# Antibody design against a chagasin domain-containing protein

The target is a proteinase inhibitor I42 chagasin domain-containing protein from the Bacteroidota/Chlorobiota group.

Target sequence (residues cited without a prefix): MKIPTTLLFVFFGLYLFQSCDSQKTVIKNVPSDKLNNTYTIGMNDTLTIELKSNPTTGYVWSIDNKIKPKVIQELNHEFVKNNKTTDMVGAGGFDYWKFLPLKTGEVYLHFIYMREDGKINKEKYYKVAVE

Starting Fv (heavy chain H: and light chain L:, each numbered sequentially): VH: EVQLVESGGGLVQPGGSLRLSCATSGFTISKYYMSWVRQAPGKGLVWIGEVHPLSGSTNYTPSLKDQFTISRDNAKNTLYLQMNSLRAEDTAVYYCTRGPSPGKISESDAFQYWGQGTLVTVSS VL: DIQMTQSPSSLSASVGDRVTITCRASQDISYALNWYQQKPGKAPKLLIYYANRLQSGVPSRFSGSGSGTDFTFTISSLQPEDIATYYCQQEESFPTTFGQGTKLEIK

Backbone model:
């Protein structure tokens, strides 16, 4: 009699979807055709990345990877509503991420625009070079 | 107060499988990277891997990635480690730890909060 | 992977002594180095992060210094409760890795 394996159960639902994106918590390289932008800054600069956002839709921007090597440090992140839609329900705006350079080098950022249930609407890949 | 409690350890034969659980309280698990770290008897600490708080993407120490699967249940505030094809060298105390929260920082990636660990013994 | 080498592997010291433990990284890790204390049968406890920053609630007799590849952990005046194994950890590069540990005993 064949003993069923727990591997079949994992294969059905969770593993197949995760294997498409597994091993992405640290990014070592991004092909140039996937890059949305490249930022070059000096050690005395602060980097600001602006992303169009509407949190009332349930989608939220987040950084999907750890920043390794520690070339930059996230300083803050805030959402700013569009001025002409400030009083409107469902108004959109922009998310702003600010980064402080820590040392010279290069690192990649993967931003993901995703709902709590795991649905992904948008992704952005950036290369950040500190000189 | 932040608490992490591992369970599910025990004796298992070589080639066997085991799933560990880490019940957490005092924080929302989906706001933090969560990690597993192990320590063989009399040996040092080895980081196994982590899970991203939002996307559920995982990353593993390369030599261990084919053997272990990290998952979680956000509704239960619980982290899991699935261990397969176990060998004697996998005998260790297994700890869960809380990593950093993405998008919030000046804190290091250091592991401030640990469970007390659960022992897995792989022996025939 | 970045290899972390601690020295010494073990040492014995008397209460009141100054104790120094070193950690060497196989490549430059800037300041991304943490120190943990582990007492027998217990989970590790974070003492020092980012090379020289004292974790909240940790006694001031503990300190860290260094950058790049060479790091030092110091107990300025050893106390009986400091019997433990001490570990360094780099967080600069994936995967995060630990030193092999330094066992500290009281004479």
């Amino acid at each position: 009699m064949k003993i069923p394996t727990t591997l079949l159960f994992v294969f059905f639902g969770l593993y197949l979807f995760q294997s498409c994106d597994s091993q992405k918590t640290v990014i070592k390289n991004v092909p140039s055709d996937k890059l949305n932008n490249t930022y070059t800054i000096g050690m005395n600069d602060t980097l600001t990345i602006e992303l169009k956002s509407n949190p009332t839709t349930g989608y939220v921007w987040s950084i999907d990877n750890k920043i390794k090597p520690k070339v930059i440090q996230e300083l803050n992140h805030e959402f700013v509503k569009n001025n002409k839609t400030t009083d409107m329900v469902g108004a959109g705006g922009f998310d702003y991420w600010k980064f402080l350079p820590l040392k010279t080098g290069e690192v990649y950022l993967h931003f993901i625009y995703m709902r709590e249930d795991g649905k992904i609407n948008k992704e952005k890949y950036y290369k950040v070079a500190v000189e | 107060e932040v608490q992490l409690v591992e369970s599910g350890g025990g004796l298992v034969q070589p080639g066997g499988s085991l799933r560990l659980s880490c019940a957490t309280s005092g924080f929302t698990i989906s706001k933090y990277y969560m990690s597993w770290v192990r320590q063989a008897p009399g040996k040092g600490l080895v980081w196994i891997g982590e899970v991203h708080p939002l996307s559920g993407s995982t990353n593993y120490t390369p030599s261990l990635k084919d053997q272990f699967t990290i998952s979680r249940d956000n509704a239960k505030n619980t982290l899991y480690l699935q261990m397969n094809s176990l060998r004697a060298e996998d005998t260790a105390v297994y700890y869960c730890t809380r990593g950093p929260s993405p998008g919030k920082i000046s804190e290091s990636d250091a592991f401030q909060y640990w469970g007390q660990g659960t022992l897995v013994t792989v022996s025939s | 992977d970045i290899q972390m080498t601690q020295s010494p592997s073990s040492l014995s010291a008397s209460v009141g002594d100054r104790v120094t433990i070193t950690c060497r990284a196989s490549q430059d890790i800037s300041y991304a180095l943490n120190w943990y204390q582990q007492k027998p049968g217990k989970a590790p406890k974070l003492l020092i992060y980012y090379a020289n920053r004292l974790q909240s609630g940790v006694p001031s007799r503990f300190s860290g210094s260094g950058s790049g590849t060479d790091f030092t952990f110091t107990i300025s005046s050893l106390q009986p409760e400091d019997i433990a194994t001490y570990y360094c950890q780099q967080e600069e590069s994936f995967p995060t890795t630990f030193g092999q540990g330094t066992k500290l005993e009281i004479k």

All structures and effects on binding here are computational predictions, not measurements.

## The heavy and light CDR loops

Consider H:H52R + L:S30E, in CDR-H2 and CDR-L1. The starting design has no reliable placement on the target, so neither H:His52 nor L:Ser30 has known partners. The pair is predicted to worsen binding. The mutant is also unplaced, and neither new charge can be blamed separately.

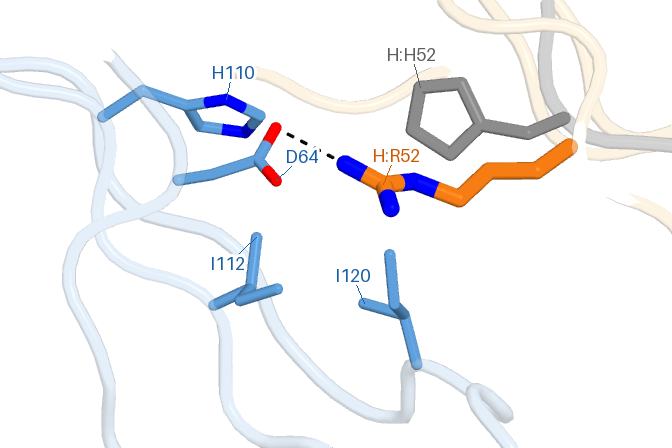
H:H52R near target Asp64, His110 and Ile112, with the old side chain gray, the new one orange and target residues blue. These views use one predicted model apiece and draw its polar contacts as dashes; a bond that most other predictions lack is treated as absent in the text.

Next is L:E91K, at a CDR-L3 glutamate with no established contacts. Relative to the running best, still the starting design, predicted binding deteriorates. The charge reversal yields no dependable pose to explain why.

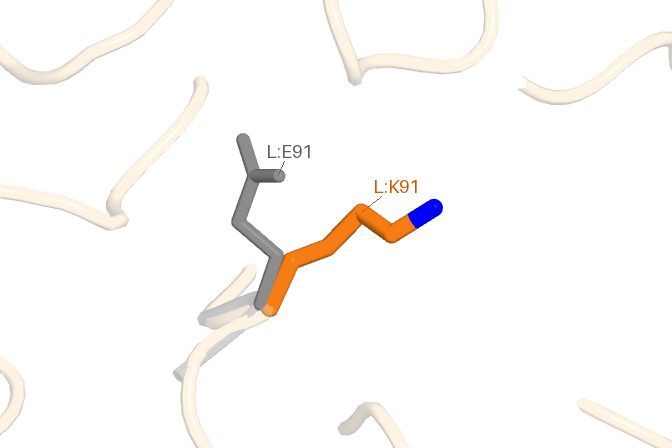
L:E91K, with no target residue close enough to draw.

L:E91Y swaps the same unplaced glutamate for an aromatic ring. Of the running best and this mutant, the better predicted binder is the running best. The pose stays uncertain, but both replacements remove an acid, so the negative charge may matter.

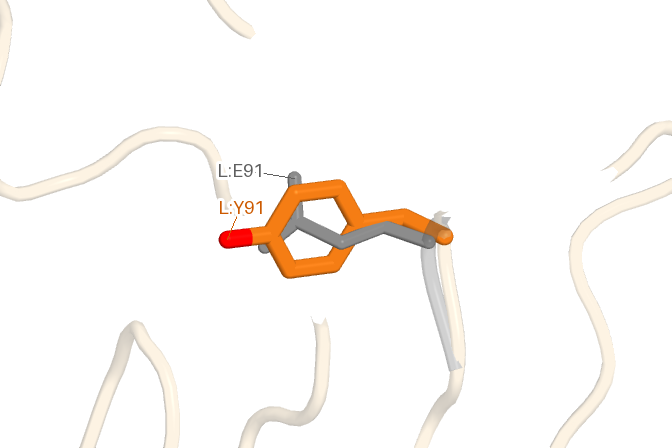
L:E91Y, without any target residue in drawing range.

Consider H:P102L + L:E92L, which puts leucines in CDR-H3 and CDR-L3 where no contacts are defined. It is expected to weaken binding. No clear interface emerges, and the loss of proline's rigidity cannot be separated from the loss of glutamate's charge.

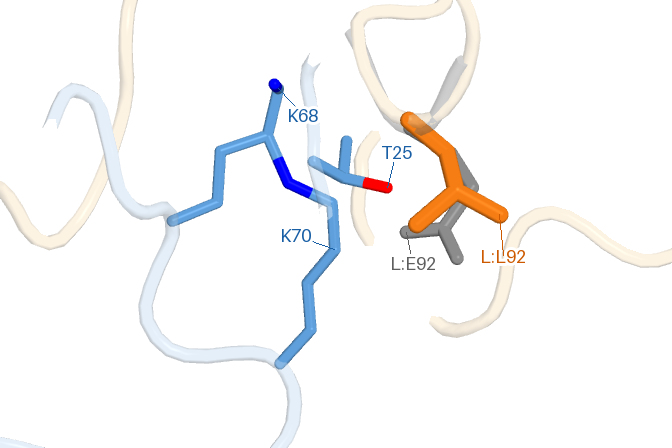
L:E92L with target Thr25, Lys68 and Lys70.

H:D109Y replaces a CDR-H3 aspartate whose partners are likewise unknown. Against the running best, computed binding declines. The tyrosine brings no trustworthy pose, leaving the cause open.

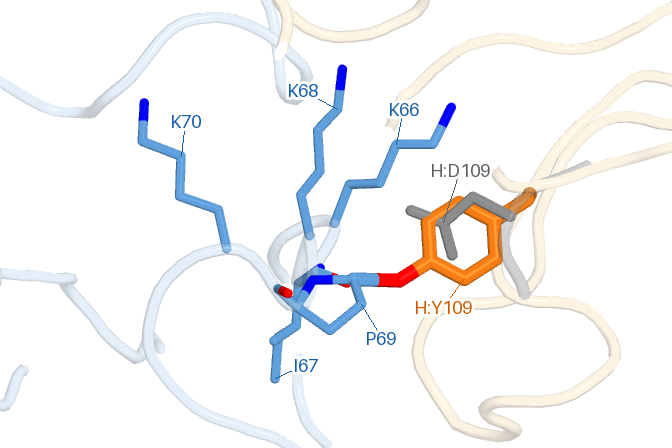
H:D109Y beside the target stretch from Lys66 to Lys70.

H:S106N alters another CDR-H3 residue without assigned contacts. Between this mutant and the running best, neither is clearly the better predicted binder. Exchanging one small polar group for another leaves the placement unresolved, and the serine stays.

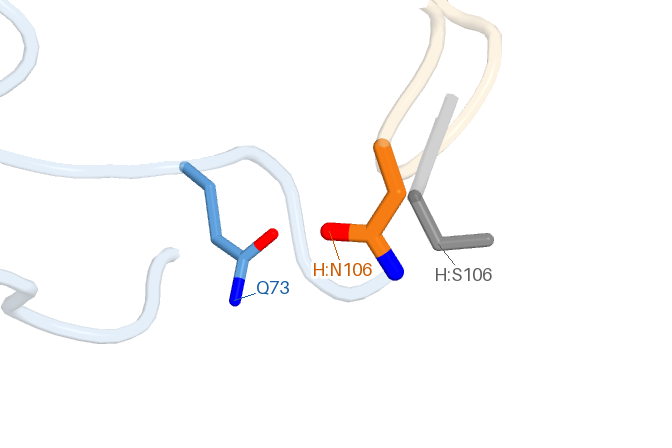
H:S106N with target Gln73.

Consider H:P100K, at a CDR-H3 proline with no known partner. It is predicted to impair binding. Lysine adds charge and loosens the backbone, but the model is too uncertain to implicate either.

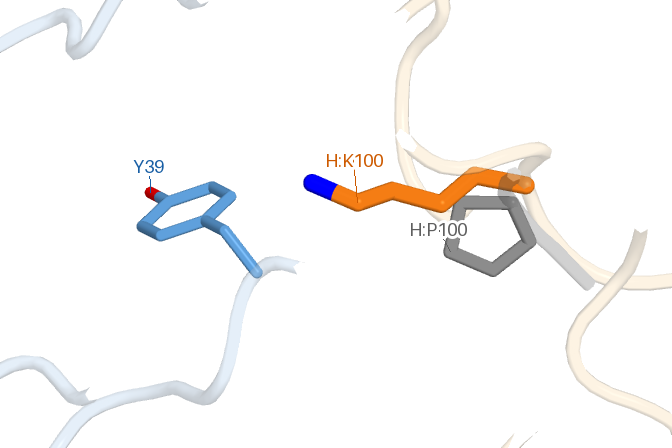
H:P100K with target Tyr39.

## Heavy residue 59, light residue 92 and heavy residue 105

H:N59G removes the side chain of a CDR-H2 asparagine that has no defined contacts. Relative to the running best, predicted binding improves greatly. The Fv now has a credible pose, with H:Gly59 just brushing target Gln23 and Thr25. So light a contact suggests that glycine helps by making room, or by letting the backbone adapt to this target segment. The mutant becomes the running best.

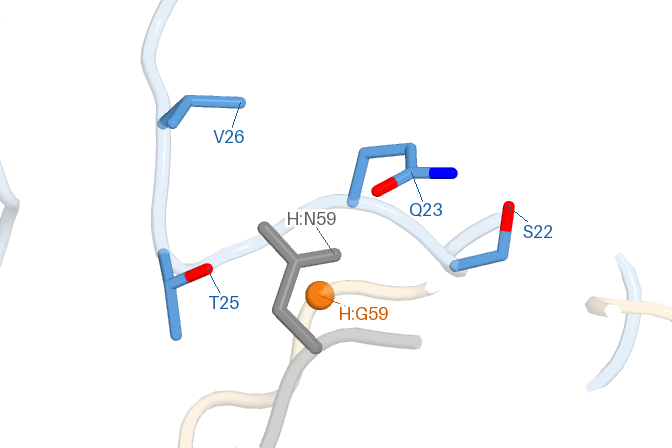
H:N59G with target Ser22, Gln23, Thr25 and Val26.

L:E92I changes a glutamate that, in this pose, rests against target Lys70, hydrogen bonds to its backbone and forms a salt bridge with Lys103. Of the two designs, the running best is expected to bind better. Isoleucine lies against both lysines and makes a backbone-to-backbone hydrogen bond with Lys70, but the salt bridge is gone. Nonpolar contact seems a poor substitute for charge pairing here, consistent with the earlier mutant containing L:E92L.

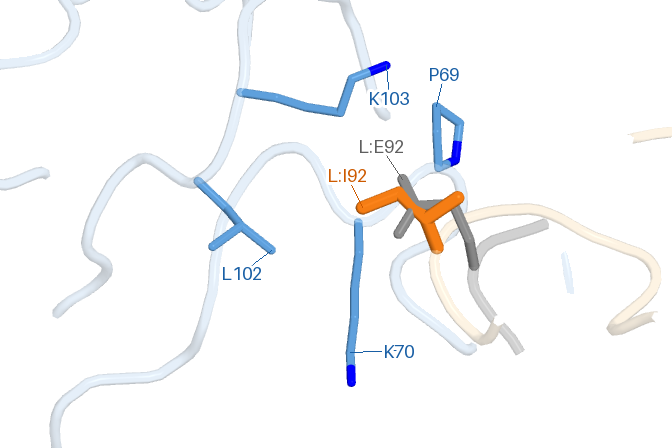
L:E92I among target Pro69, Lys70, Leu102 and Lys103.

Consider H:G59P, at the glycine that grazes target Gln23 and Thr25. It is predicted to worsen binding sharply, and the pose becomes unreliable again. Proline adds bulk, restricts the backbone and lacks an amide hydrogen. Since asparagine also does poorly, the position probably needs glycine's small size or flexibility.

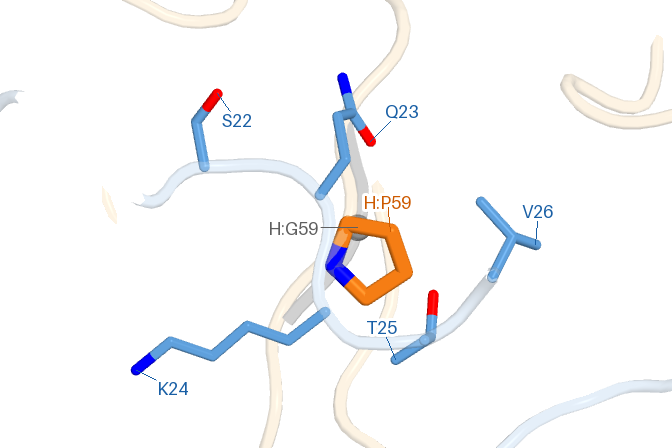
H:G59P beside target residues Ser22 through Val26.

H:I105Q replaces a CDR-H3 isoleucine that sits against target Leu75 and Asn76. Compared with the running best, computed binding falls steeply. The mutant has no dependable placement. A polar amide presumably cannot reproduce the hydrophobic contact with Leu75, which may anchor this loop.

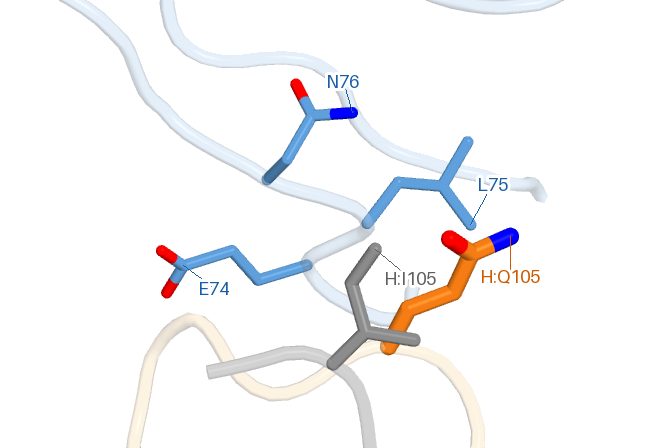
H:I105Q with target Glu74, Leu75 and Asn76.

## The surface around target Asp64, and CDR-L3

H:Y33W enlarges a CDR-H1 tyrosine lying against target Thr25 and Lys66. Of the running best and this mutant, the better predicted binder is the mutant. Tryptophan keeps both partners and also reaches Asp64 and Asn65. Nearby, H:Thr58 gains a hydrogen bond to the backbone of target Ser22, and H:Tyr60 settles against Ser22 and Gln23.

In exchange, H:Pro100 leaves target Lys66, while Lys68 loses its salt bridge with H:Asp109 and its hydrogen bond with the L:Glu91 backbone. The broader ring probably covers this surface well enough to outweigh those losses. H:Y33W is carried forward.

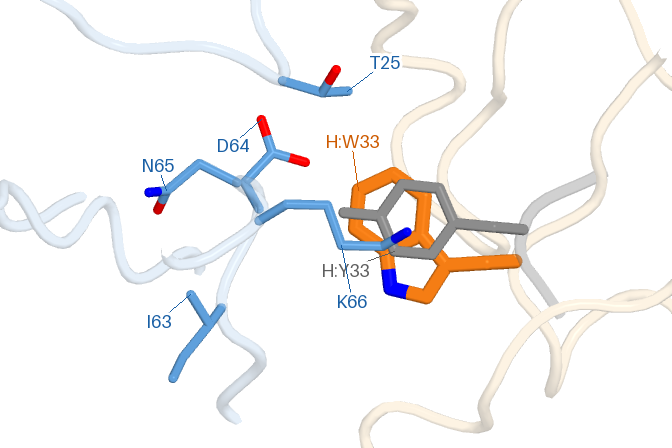
H:Y33W with target Thr25, Asp64, Asn65 and Lys66.

Consider H:S55E, at a CDR-H2 serine that hydrogen bonds to target Asp64 and touches Met114. It is expected to weaken binding severely. No reliable pose survives. The likely cause is that a hydroxyl able to donate a hydrogen bond gives way to a longer, negative side chain that repels Asp64.

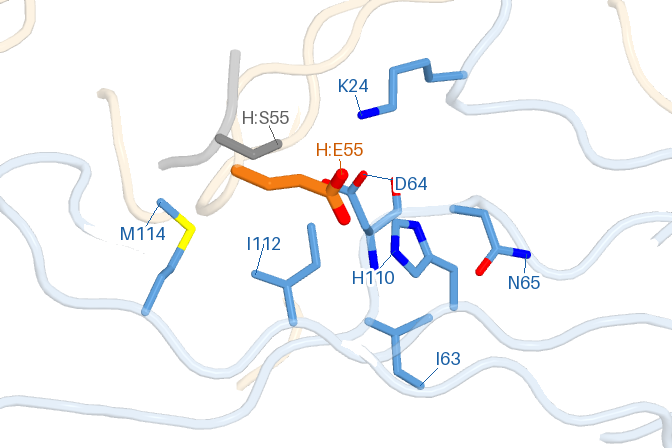
H:S55E near target Asp64, Ile112 and Met114.

H:L54Y + L:F94Y changes a CDR-H2 leucine contacting target Met114 and Glu116, and a CDR-L3 phenylalanine contacting Val26. Relative to the running best, predicted binding deteriorates greatly. H:Tyr54 keeps Met114 but trades Glu116 for Ser62, while L:Tyr94 keeps Val26 and adds Lys68.

The L:Glu91 backbone regains its bond to target Lys68. However, H:Trp33 loses Asp64, H:Thr58 loses its bond to Ser22, and H:Tyr60 loses Gln23. The larger side chains may shift the heavy chain off its seat, though neither substitution is tested alone.

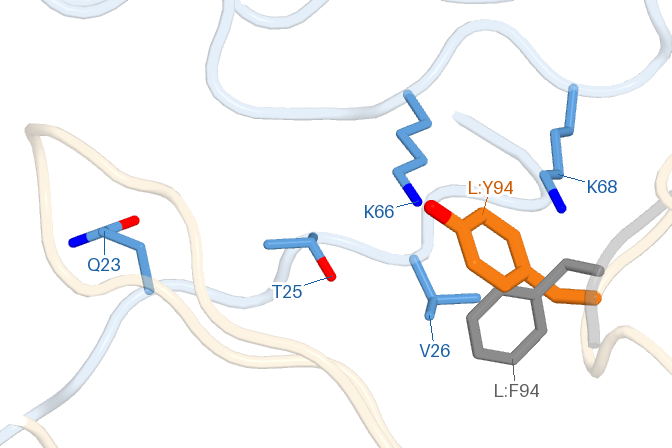
L:F94Y with target Thr25, Val26, Lys66 and Lys68.

H:I29L + L:S93Y combines a CDR-H1 isoleucine that makes no consistent target contact with a CDR-L3 serine that only skims target Lys68. Between the running best and this mutant, the mutant is predicted to bind better. H:Leu29 still has no stable partner, whereas L:Tyr93 lies against target Pro69. The L:Glu91 backbone recovers its hydrogen bond to Lys68, and L:Ala32 loses touch with Lys70.

Aromatic rings often pack well on proline, making the tyrosine a plausible contributor, but an indirect effect of the leucine cannot be excluded. Both substitutions are kept.

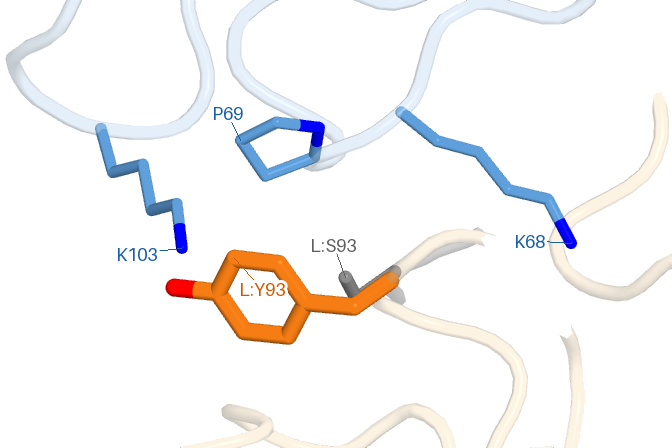
L:S93Y with target Lys68, Pro69 and Lys103.

Consider H:S55F, again at the serine that bonds to target Asp64 and touches Met114. It is predicted to worsen binding. Phenylalanine contacts Ser62, Asp64, Ile112 and Met114, and H:Asp109 regains its salt bridge with Lys68. Yet the serine's hydrogen bond disappears, and H:Trp33, H:Leu54 and H:Ser57 lose contact with Asp64, Met114 and Lys24, respectively. Together with H:S55E, this suggests that the site prefers a small hydrogen bond donor to added bulk.

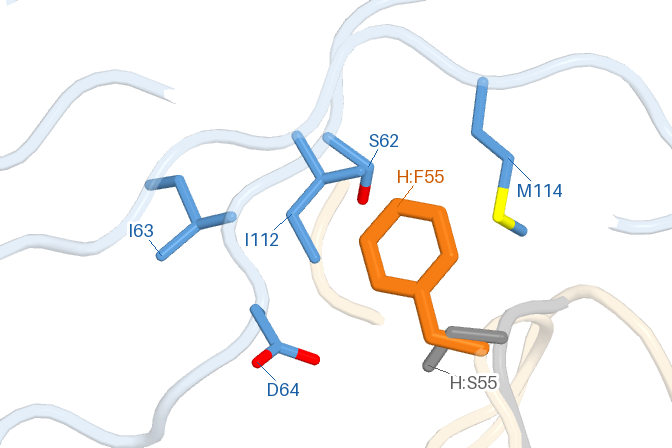
H:S55F among target Ser62, Asp64, Ile112 and Met114.

## The whole interface

The best design overall carries H:I29L + H:Y33W + H:N59G + L:S93Y. Its modelled interface is well defined, and it is predicted to bind far better than the starting Fv.

Final sequence: VH: EVQLVESGGGLVQPGGSLRLSCATSGFTLSKYWMSWVRQAPGKGLVWIGEVHPLSGSTGYTPSLKDQFTISRDNAKNTLYLQMNSLRAEDTAVYYCTRGPSPGKISESDAFQYWGQGTLVTVSS VL: DIQMTQSPSSLSASVGDRVTITCRASQDISYALNWYQQKPGKAPKLLIYYANRLQSGVPSRFSGSGSGTDFTFTISSLQPEDIATYYCQQEEYFPTTFGQGTKLEIK

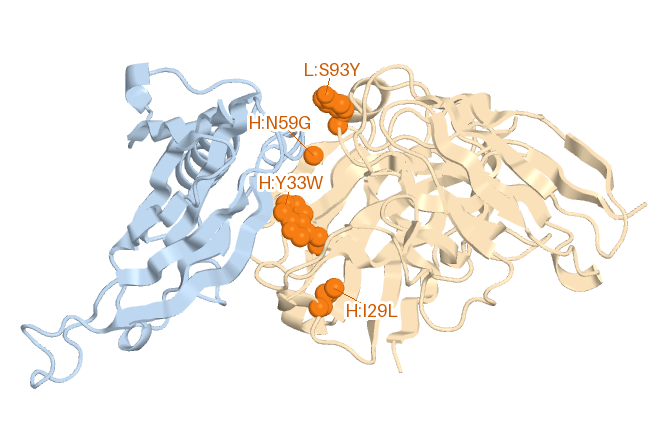
The final complex, with the target pale blue, the binder pale orange and side chains that differ from the start as orange spheres.

The predictions favor a close backbone fit to target Ser22 through Thr25. H:Thr58, H:Gly59 and H:Tyr60 all make backbone hydrogen bonds there, and glycine at H:59 is strongly preferred to asparagine or proline.

Around target Asp64 and Lys66, they favor a broad aromatic at H:33 and a small hydroxyl at H:55. H:Ser57 also bonds to Asp64, H:His52 bonds to the Ile63 backbone, and H:Glu50 pairs with Lys66, although those roles are not tested individually.

The target's Lys70 and Lys103 appear to want acids, supplied by L:Glu91 and L:Glu92. Hydrophobic contact comes from H:Ile105 on Leu75 and, with evidence only from paired substitutions, from H:Leu54 on Met114, L:Tyr93 on Pro69 and L:Phe94 on Val26.

The predictions argue against removing the CDR-L3 acids, putting an acid or a large ring at H:55, replacing H:Ile105 with a polar amide, or introducing tyrosines at H:54 and L:94 together.